# Mutating a nanobody against an AraC/XylS-type helix-turn-helix protein

The target was an HTH araC/xylS-type domain-containing protein from a Bacteroidota bacterium, possibly a single domain of it.

Target sequence: MKPSKHEHDLVLKAIIEHYTSTQFTAQRLAEIIGITEKRLNDICHTHFGKTPARLIQNYRIQRALEYHAEMGEENFNCILVGFDNHRRYVTALKKYRSTLKQ

Starting nanobody, numbered sequentially: QVQLQESGGGLVQPGGSLRLSCAASGSISSFNVMGWYRQAPGKQRELVAAIHSDGSTNYADSVKGRFTISRDNAKNTVYLQMNSLKPEDTAVYYCTALLSSVRTLYWGQGTQVTVSS

Computed backbone of the complex, before any changes:
């Protein structure tokens, strides 16, 4: 069965609502919206072209970059966007930047 | 409009304890993250502890095992229990909150914690 626009919207809403929790994973996302992880993978592939884990990580990094710009270096901390320590944040940020075309 | 008000700061000897409180004007369950920053004289502000909407918590390495963040939804209050205090913990402590619809933190006025022999 092909993913629907409703399922697409449920995924986005859950990510927006929960991404700041360090315990929010792809598994937890599937649980929150009431579907299997396999179904979640299908939805994320079809609508976003990414795995659920990558979609969550990219959303966190995109928010981190926006918050960094708005709050300033002194006020930003990666915990605010769902990373439980700075080293993991720096690693994820480097990976995100290495995948960009520019 | 969000207001955050801290209380519970003071002067304490090394090894002592303090409990900070932060009363919020909105429901604390509506904030994605609530937390405590601190700023010592001449230093940058740093995040000390955070509690997320799902109840999970995170701490700066310098306070792990000594500080505990918690919340009481009925009182709309967030707490920071600070044990085994050290002179290095001396700072102004600020309650902060993040709502997903905004890109900045709401801040309290700050409360002074002084750890001195």
């Amino acid at each position: 069965m092909k993913p629907s626009k409703h399922e697409h919207d449920l995924v986005l809403k859950a990510i927006i609502e929960h991404y700041t929790s360090t315990q929010f994973t792809a598994q937890r996302l599937a649980e929150i919206i009431g579907i299997t992880e396999k179904r979640l993978n299908d939805i994320c592939h079809t609508h976003f072209g990414k795995t659920p884990a990558r979609l969550i990580q990219n959303y966190r990094i995109q928010r981190a970059l926006e918050y960094h710009a708005e709050m300033g270096e002194e006020n930003f901390n990666c915990i605010l966007v769902g990373f439980d320590n700075h080293r993991r944040y720096v690693t994820a940020l480097k990976k995100y930047r290495s995948t960009l075309k520019q | 409009q969000v207001q955050l008000q801290e209380s519970g700061g003071g002067l304490v000897q090394p090894g002592g304890s303090l409990r900070l409180s932060c009363a919020a004007s909105g429901s604390i369950s509506s904030f994605n993250v609530m937390g405590w920053y601190r700023q010592a004289p001449g230093k940058q502000r740093e995040l000390v502890a955070a509690i997320h909407s799902d109840g999970s918590t995170n701490y700066a390495d310098s306070v792990k095992g000594r500080f505990t963040i918690s919340r009481d939804n009925a009182k709309n209050t967030v707490y920071l229990q600070m044990n085994s205090l050290k002179p290095e913990d001396t700072a102004v402590y600020y309650c902060t909150a993040l709502l997903s619809s905004v890109r900045t933190l709401y801040w309290g006025q700050g409360t002074q914690v002084t750890v001195s022999s």

All structures and binding effects were computed rather than measured.

## Round 1: p.Ser56Arg + p.Val102Ile + p.Leu105Ser

The predicted verdict on these three mutations was greatly reduced binding. No reliable pose emerged. Binder Ser56 and Val102 had only grazed the target, but Leu105, in the CDR3 loop, had rested against target Met71 and Leu80. Small, polar serine probably covered that hydrophobic patch poorly.

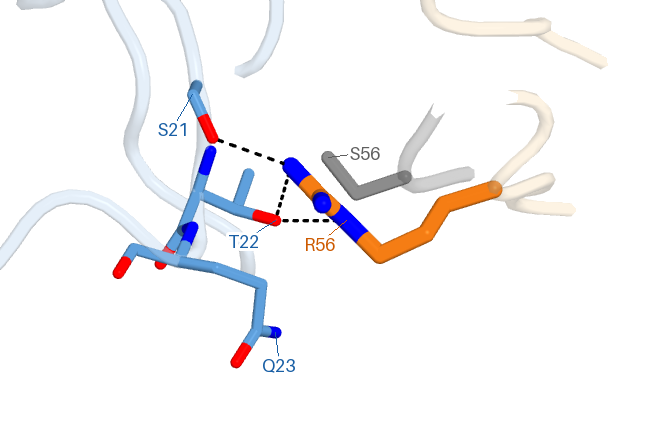
Close-up of p.Ser56Arg by target Ser21, Thr22 and Gln23, with the old side chain gray, the new one orange and target residues blue. The close-ups each come from a single predicted structure, whose polar contacts are dashed; only those that persist from model to model count as bonds in the text.

## Round 2: p.Asp54Gly + p.Leu98Tyr + p.Arg103Pro

This variant's affinity was estimated to be far below that of the parent sequence. Its placement was uncertain. Glycine could not reproduce binder Asp54's hydrogen bond to target Ser21, nor proline Arg103's salt bridges to target Glu66 and Glu70. Tyrosine also added bulk where Leu98 had met target Tyr67.

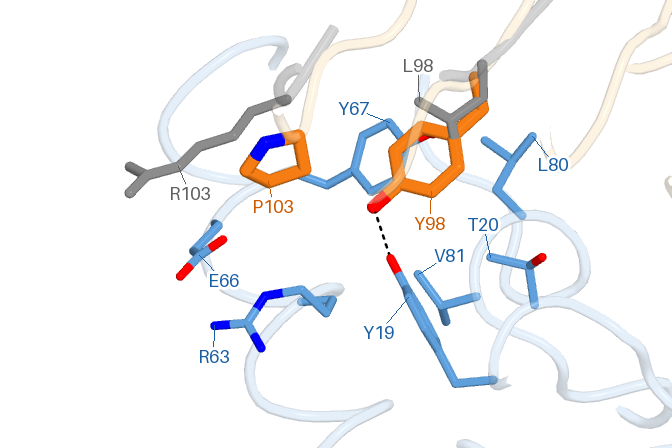
Mutations p.Leu98Tyr + p.Arg103Pro near target Glu66, Tyr67 and Leu80.

## Round 3: p.Asp54Ser + p.Asn58Val + p.Arg103Leu

In modelled binding, this combination badly underperformed the parent sequence. No convincing complex formed. Leucine offered the target's glutamates no countercharge, valine lacked the amide with which binder Asn58 had hydrogen-bonded to target Thr22, and serine shortened Asp54's reach toward target Ser21.

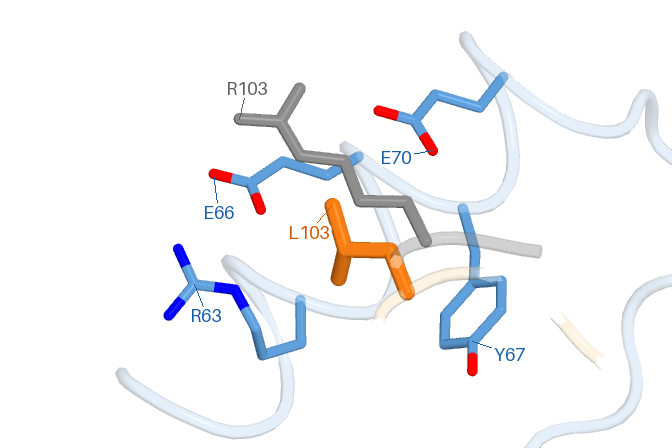
Mutation p.Arg103Leu near target Glu66, Tyr67 and Glu70.

## Round 4: p.His52Arg + p.Ser56Leu

When it came to this CDR2 pair, predicted binding got much worse. The pose was unresolved. Binder His52 had lain against target Thr20 and Ser21, hydrogen-bonding to the Thr20 backbone. Long arginine and greasy leucine may have fitted this polar stretch poorly.

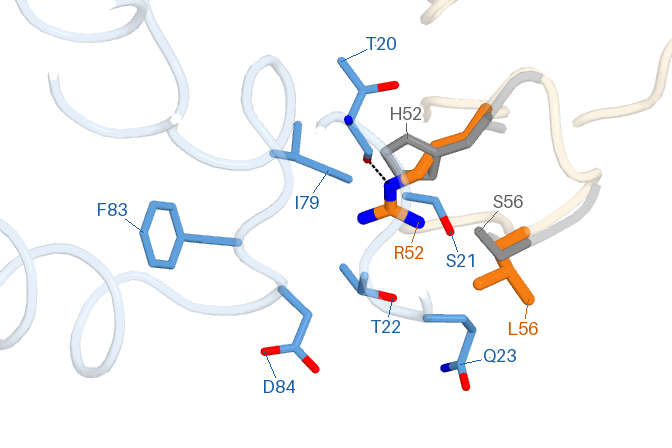
Mutations p.His52Arg + p.Ser56Leu by target Thr20, Ser21 and Thr22.

## Round 5: p.Asn32Asp + p.His52Ala

The computed verdict on these two mutations was reduced binding. The model gave no dependable pose. Binder Asn32, in CDR1, had hydrogen-bonded to the backbone of target Glu17. Aspartate lacked its donor group, while alanine removed the His52 ring from beside target Thr20.

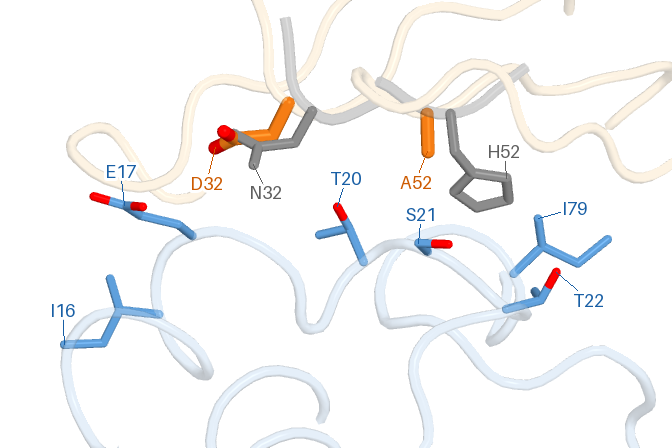
Mutations p.Asn32Asp + p.His52Ala near target Glu17, Thr20 and Ser21.

## Round 6: p.Asp54Ser + p.Asn58Gln + p.Leu98Ile

This variant's estimated affinity was lower than that of the parent sequence. Without a trustworthy pose, the cause stayed unclear. Altered side-chain lengths could have disturbed CDR2's hydrogen bonds to target Ser21 and Thr22, and isoleucine's branching the fit against target Tyr67.

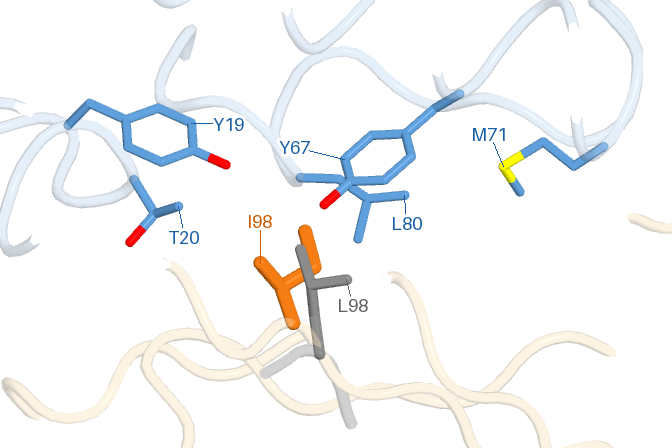
Mutation p.Leu98Ile near target Tyr67, Met71 and Leu80.

## Round 7: p.Val33Ile + p.Leu105Phe

In predicted binding, this pair outperformed the parent sequence. The nanobody shifted position. Binder residue 33, in CDR1, exchanged target Thr20 for Tyr67 while keeping Leu80; residue 105 exchanged target Leu80 for Asn75 while keeping Met71. The larger hydrophobic side chains plausibly covered these helices better, although neither was tested alone.

Binder His52 and Asp54 lost their hydrogen bonds, but Ser56 and Asn58 formed new ones to target Thr20, and framework Leu47 reached target Leu80. This variant became the parent sequence.

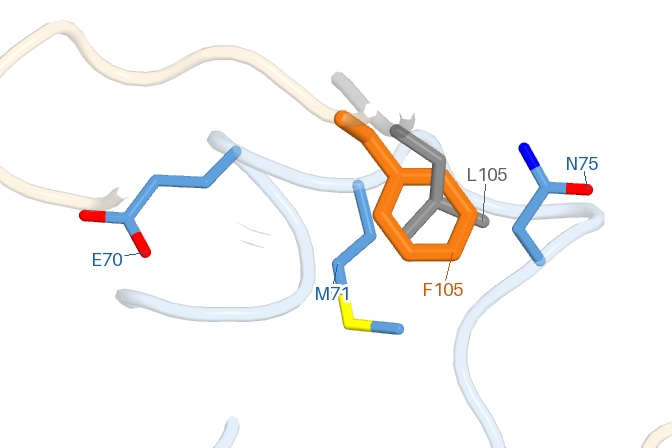
Mutation p.Leu105Phe by target Glu70, Met71 and Asn75, with the old binder laid onto the new pose.

## Round 8: p.Ala50Thr + p.His52Phe

With these CDR2 mutations, expected binding got much worse. No credible pose was found. Both original residues had only brushed target Leu80, and His52 also Thr20. Such light contacts explained little, though larger side chains may have lacked room.

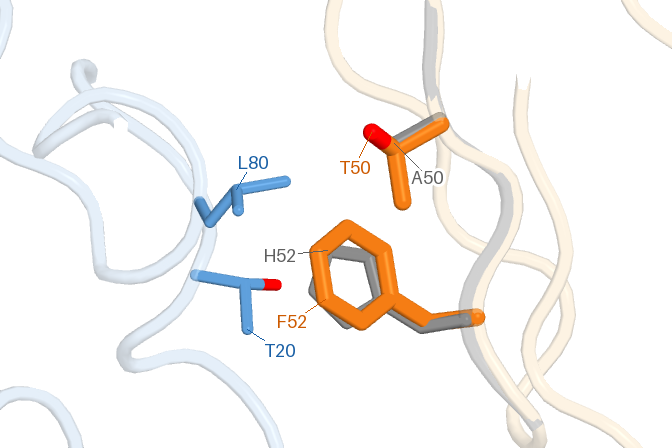
Mutations p.Ala50Thr + p.His52Phe by target Thr20 and Leu80, with the variant laid onto the earlier pose.

## Round 9: p.Asn32Arg + p.Ser53Asn + p.Asp54Gln

The predicted verdict on this trio was improved binding. Binder Asn32 had no lasting contact in the shifted pose, whereas arginine formed a salt bridge with target Glu70. Asn53 and Gln54 made no stable contacts.

Framework Arg45 gained a salt bridge to target Glu74, while binder Ser100 lost its hydrogen bond to target Glu70 and Leu98 left target Met71. Better charge pairing with this acidic surface was a plausible, though unisolated, cause. All three mutations entered the parent sequence.

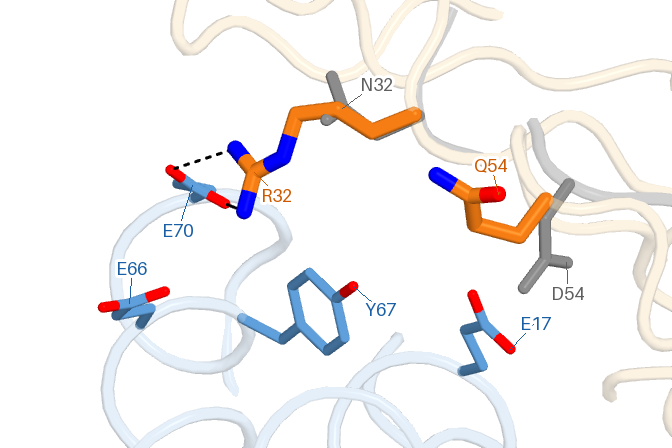
Mutations p.Asn32Arg + p.Asp54Gln with target Glu17, Glu66, Tyr67 and Glu70.

## Round 10: p.Tyr59Ser + p.Leu98Tyr

This variant's affinity was estimated to fall below that of the parent sequence. Binder position 59 still only skimmed target Ile79. Tyr98 kept leucine's contacts with target Tyr67 and Glu70 and added a hydrogen bond to Glu66. However, binder Arg32 and Arg45 lost their salt bridges, and Arg32 approached the like-charged target Arg63. One new bond apparently did not repay that disruption.

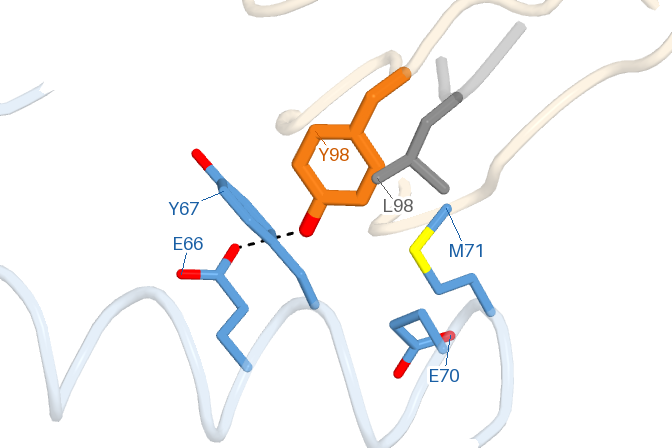
Mutation p.Leu98Tyr among target Glu66, Tyr67, Glu70 and Met71.

## Round 11: p.Arg32His + p.Leu98Ile + p.Phe105Ala

In modelled binding, this combination fell far short of the parent sequence. Binder His32 lost the salt bridge to target Glu70, and Ile98 traded target Tyr67 for Met71. Ala105 made a backbone hydrogen bond with target Glu70 but gave up the ring's packing against Met71 and Asn75, probably a poor exchange.

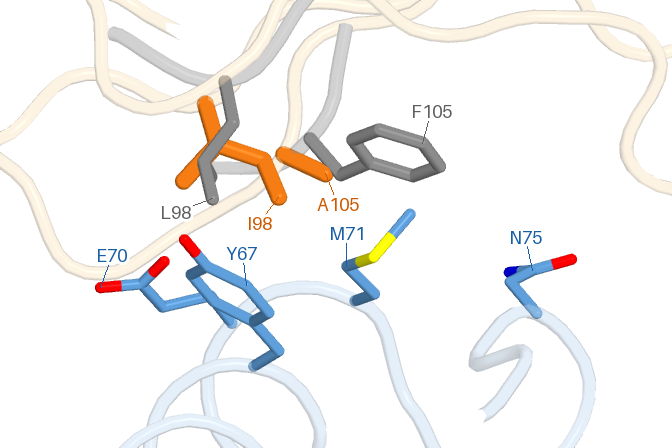
Mutations p.Leu98Ile + p.Phe105Ala among target Tyr67, Glu70, Met71 and Asn75.

## Round 12: p.Arg32Phe + p.Arg103Phe + p.Phe105Leu

As for these three mutations, predicted binding worsened sharply. The nanobody could not be placed reliably. Both arginines that had paired with target Glu70 were gone, and the ring against target Met71 and Asn75 had reverted to leucine.

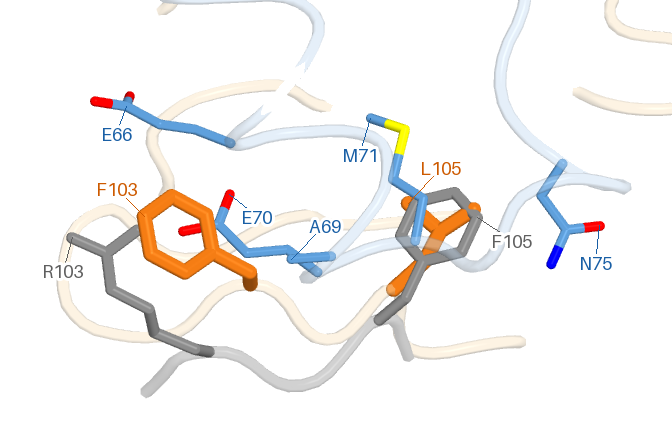
Mutations p.Arg103Phe + p.Phe105Leu near target Glu70, Met71 and Asn75, with the variant laid onto the earlier pose.

## Round 13: p.Ile33Phe + p.Ala50Thr + p.Leu98Val

The computed verdict on this set was greatly reduced binding. Its pose remained doubtful. Binder Ile33 and Leu98 had both leaned on target Tyr67, so enlarging one and shortening the other may have spoiled their fit. Threonine again added bulk near target Leu80.

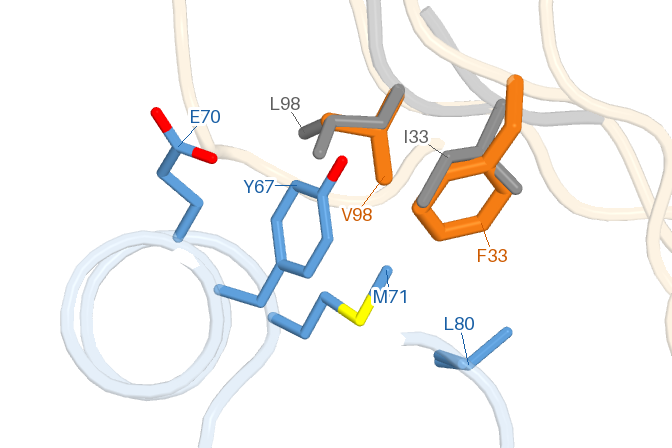
Mutations p.Ile33Phe + p.Leu98Val near target Tyr67, Glu70 and Leu80, with the variant laid onto the earlier pose.

## Round 14: p.Leu99Asp + p.Val102Thr

This variant's estimated affinity was close to that of the parent sequence. Neither CDR3 position touched the target consistently before or after, which probably explained their tolerance of polar residues. Binder Arg32 gained contact with target Tyr67, but the mutations were not retained.

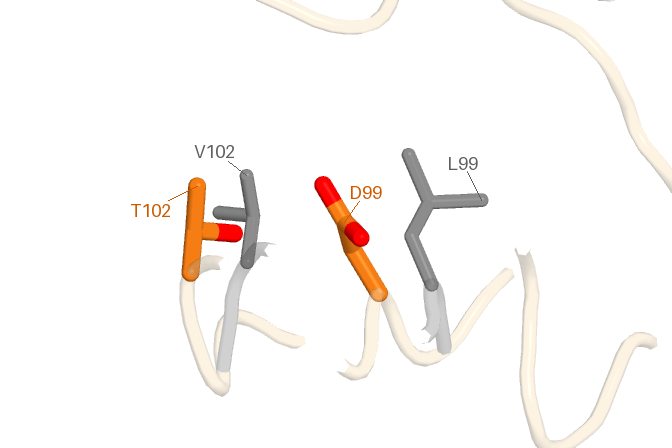
Mutations p.Leu99Asp + p.Val102Thr, with no target residue close enough to draw.

## Round 15: p.Arg32Asn + p.Asn58Ser

In predicted binding, this pair underperformed the parent sequence. Binder Asn32 surrendered the salt bridge to target Glu70, although Ser100 regained its hydrogen bond there. Binder Asn58 had hydrogen-bonded to the backbones of target Thr20 and Ile79; shorter serine reached only Ile79. Framework Arg45 also lost its bonds to target Glu74 and Asn75.

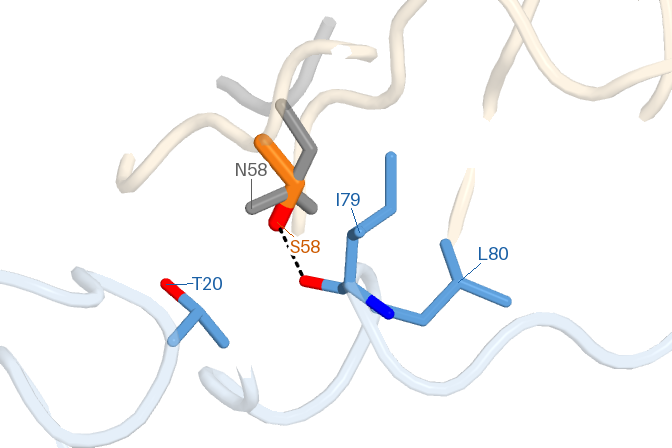
Mutation p.Asn58Ser by target Thr20, Ile79 and Leu80.

## Round 16: p.Arg32Phe + p.Leu98Ser

When it came to these two mutations, modelled binding got much worse. Binder Phe32 settled against target Tyr67 but could not form the salt bridge to Glu70. Ser98 left target Tyr67 and scarcely reached Glu70, suggesting that serine was too small to replace leucine's packing.

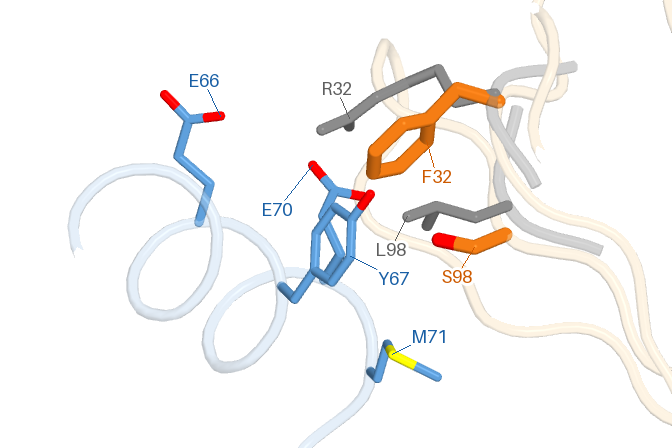
Mutations p.Arg32Phe + p.Leu98Ser among target Glu66, Tyr67, Glu70 and Met71.

## Round 17: p.Arg32Leu + p.Phe105Ala

The predicted verdict on this pair was severely reduced binding. No well-defined complex emerged. Leucine removed a charge facing target Glu70, and alanine, as in round 11, left little to cover target Met71 and Asn75.

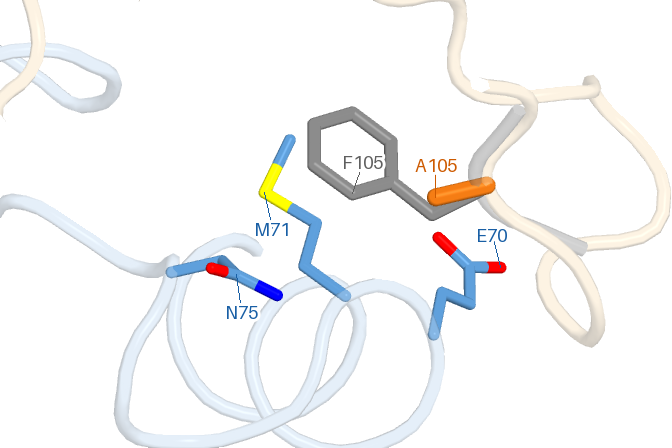
Mutation p.Phe105Ala by target Glu70, Met71 and Asn75, with the variant laid onto the earlier pose.

## Round 18: p.Arg32Asn + p.Tyr59Gln + p.Phe105Tyr

This variant's affinity was estimated to be about that of the parent sequence. Binder Tyr105 preserved the ring contacts with target Met71 and Asn75, and position 59 remained marginal beside target Ile79. The Arg32 salt bridge vanished, perhaps offset as Ser100 again bonded to target Glu70 and Leu98 regained target Met71.

Arg32 thus appeared replaceable, hinting that round 15 had suffered from p.Asn58Ser, although the accompanying mutations differed. The parent sequence was kept.

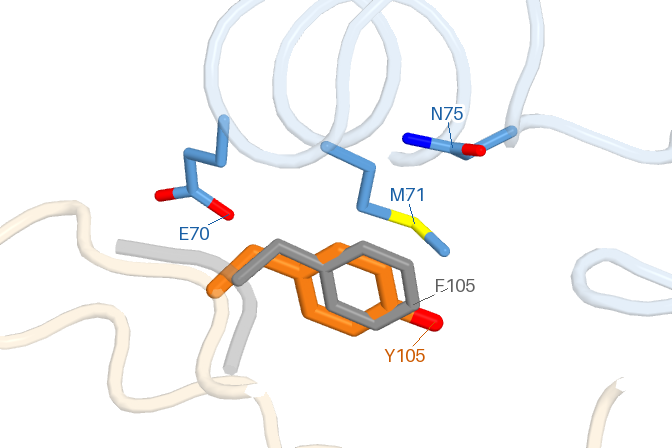
Mutation p.Phe105Tyr by target Glu70, Met71 and Asn75.

## The final design

The best design was the round 9 variant, p.Asn32Arg + p.Val33Ile + p.Ser53Asn + p.Asp54Gln + p.Leu105Phe. Its predicted binding far exceeded the starting nanobody's, and its interface was modelled with moderate confidence.

Final sequence: QVQLQESGGGLVQPGGSLRLSCAASGSISSFRIMGWYRQAPGKQRELVAAIHNQGSTNYADSVKGRFTISRDNAKNTVYLQMNSLKPEDTAVYYCTALLSSVRTFYWGQGTQVTVSS

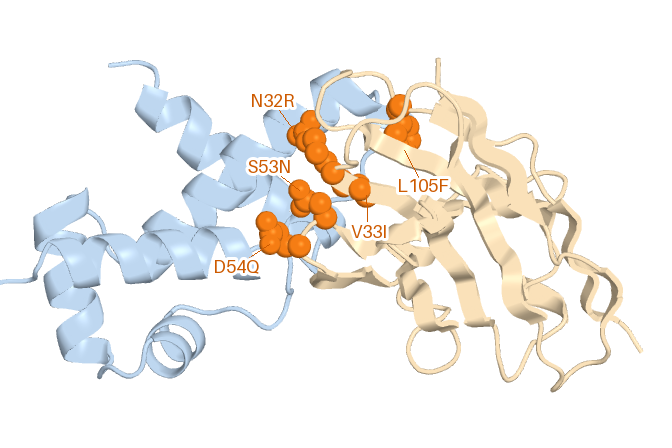
The final complex, with the target pale blue, the binder pale orange and side chains that differ from the start as orange spheres.

## What the target wanted from a binder

The predictions favored hydrophobic cover for the target's helices: binder Ile33 and Leu98 against target Tyr67, and phenylalanine or tyrosine at binder position 105 against target Met71 and Asn75. The framework contributed too, with Leu47 against target Asn77, Ile79 and Leu80, and Tyr37 and Trp107 against target Asn75.

They also favored positive charge facing the acidic residues: binder Arg103 and, less strictly, Arg32 at target Glu70, and Arg45 at target Glu74. In CDR2, binder His52, Ser56 and Asn58 engaged target Thr20, with Asn58's amide also reaching the Ile79 backbone. Binder positions 99 and 102 tolerated polar replacements.

The predictions argued against small residues at binder position 105, replacing Leu98 or His52, removing Arg103's charge, shortening Asn58 or enlarging Ala50. Because every round combined mutations, these preferences remained inferences.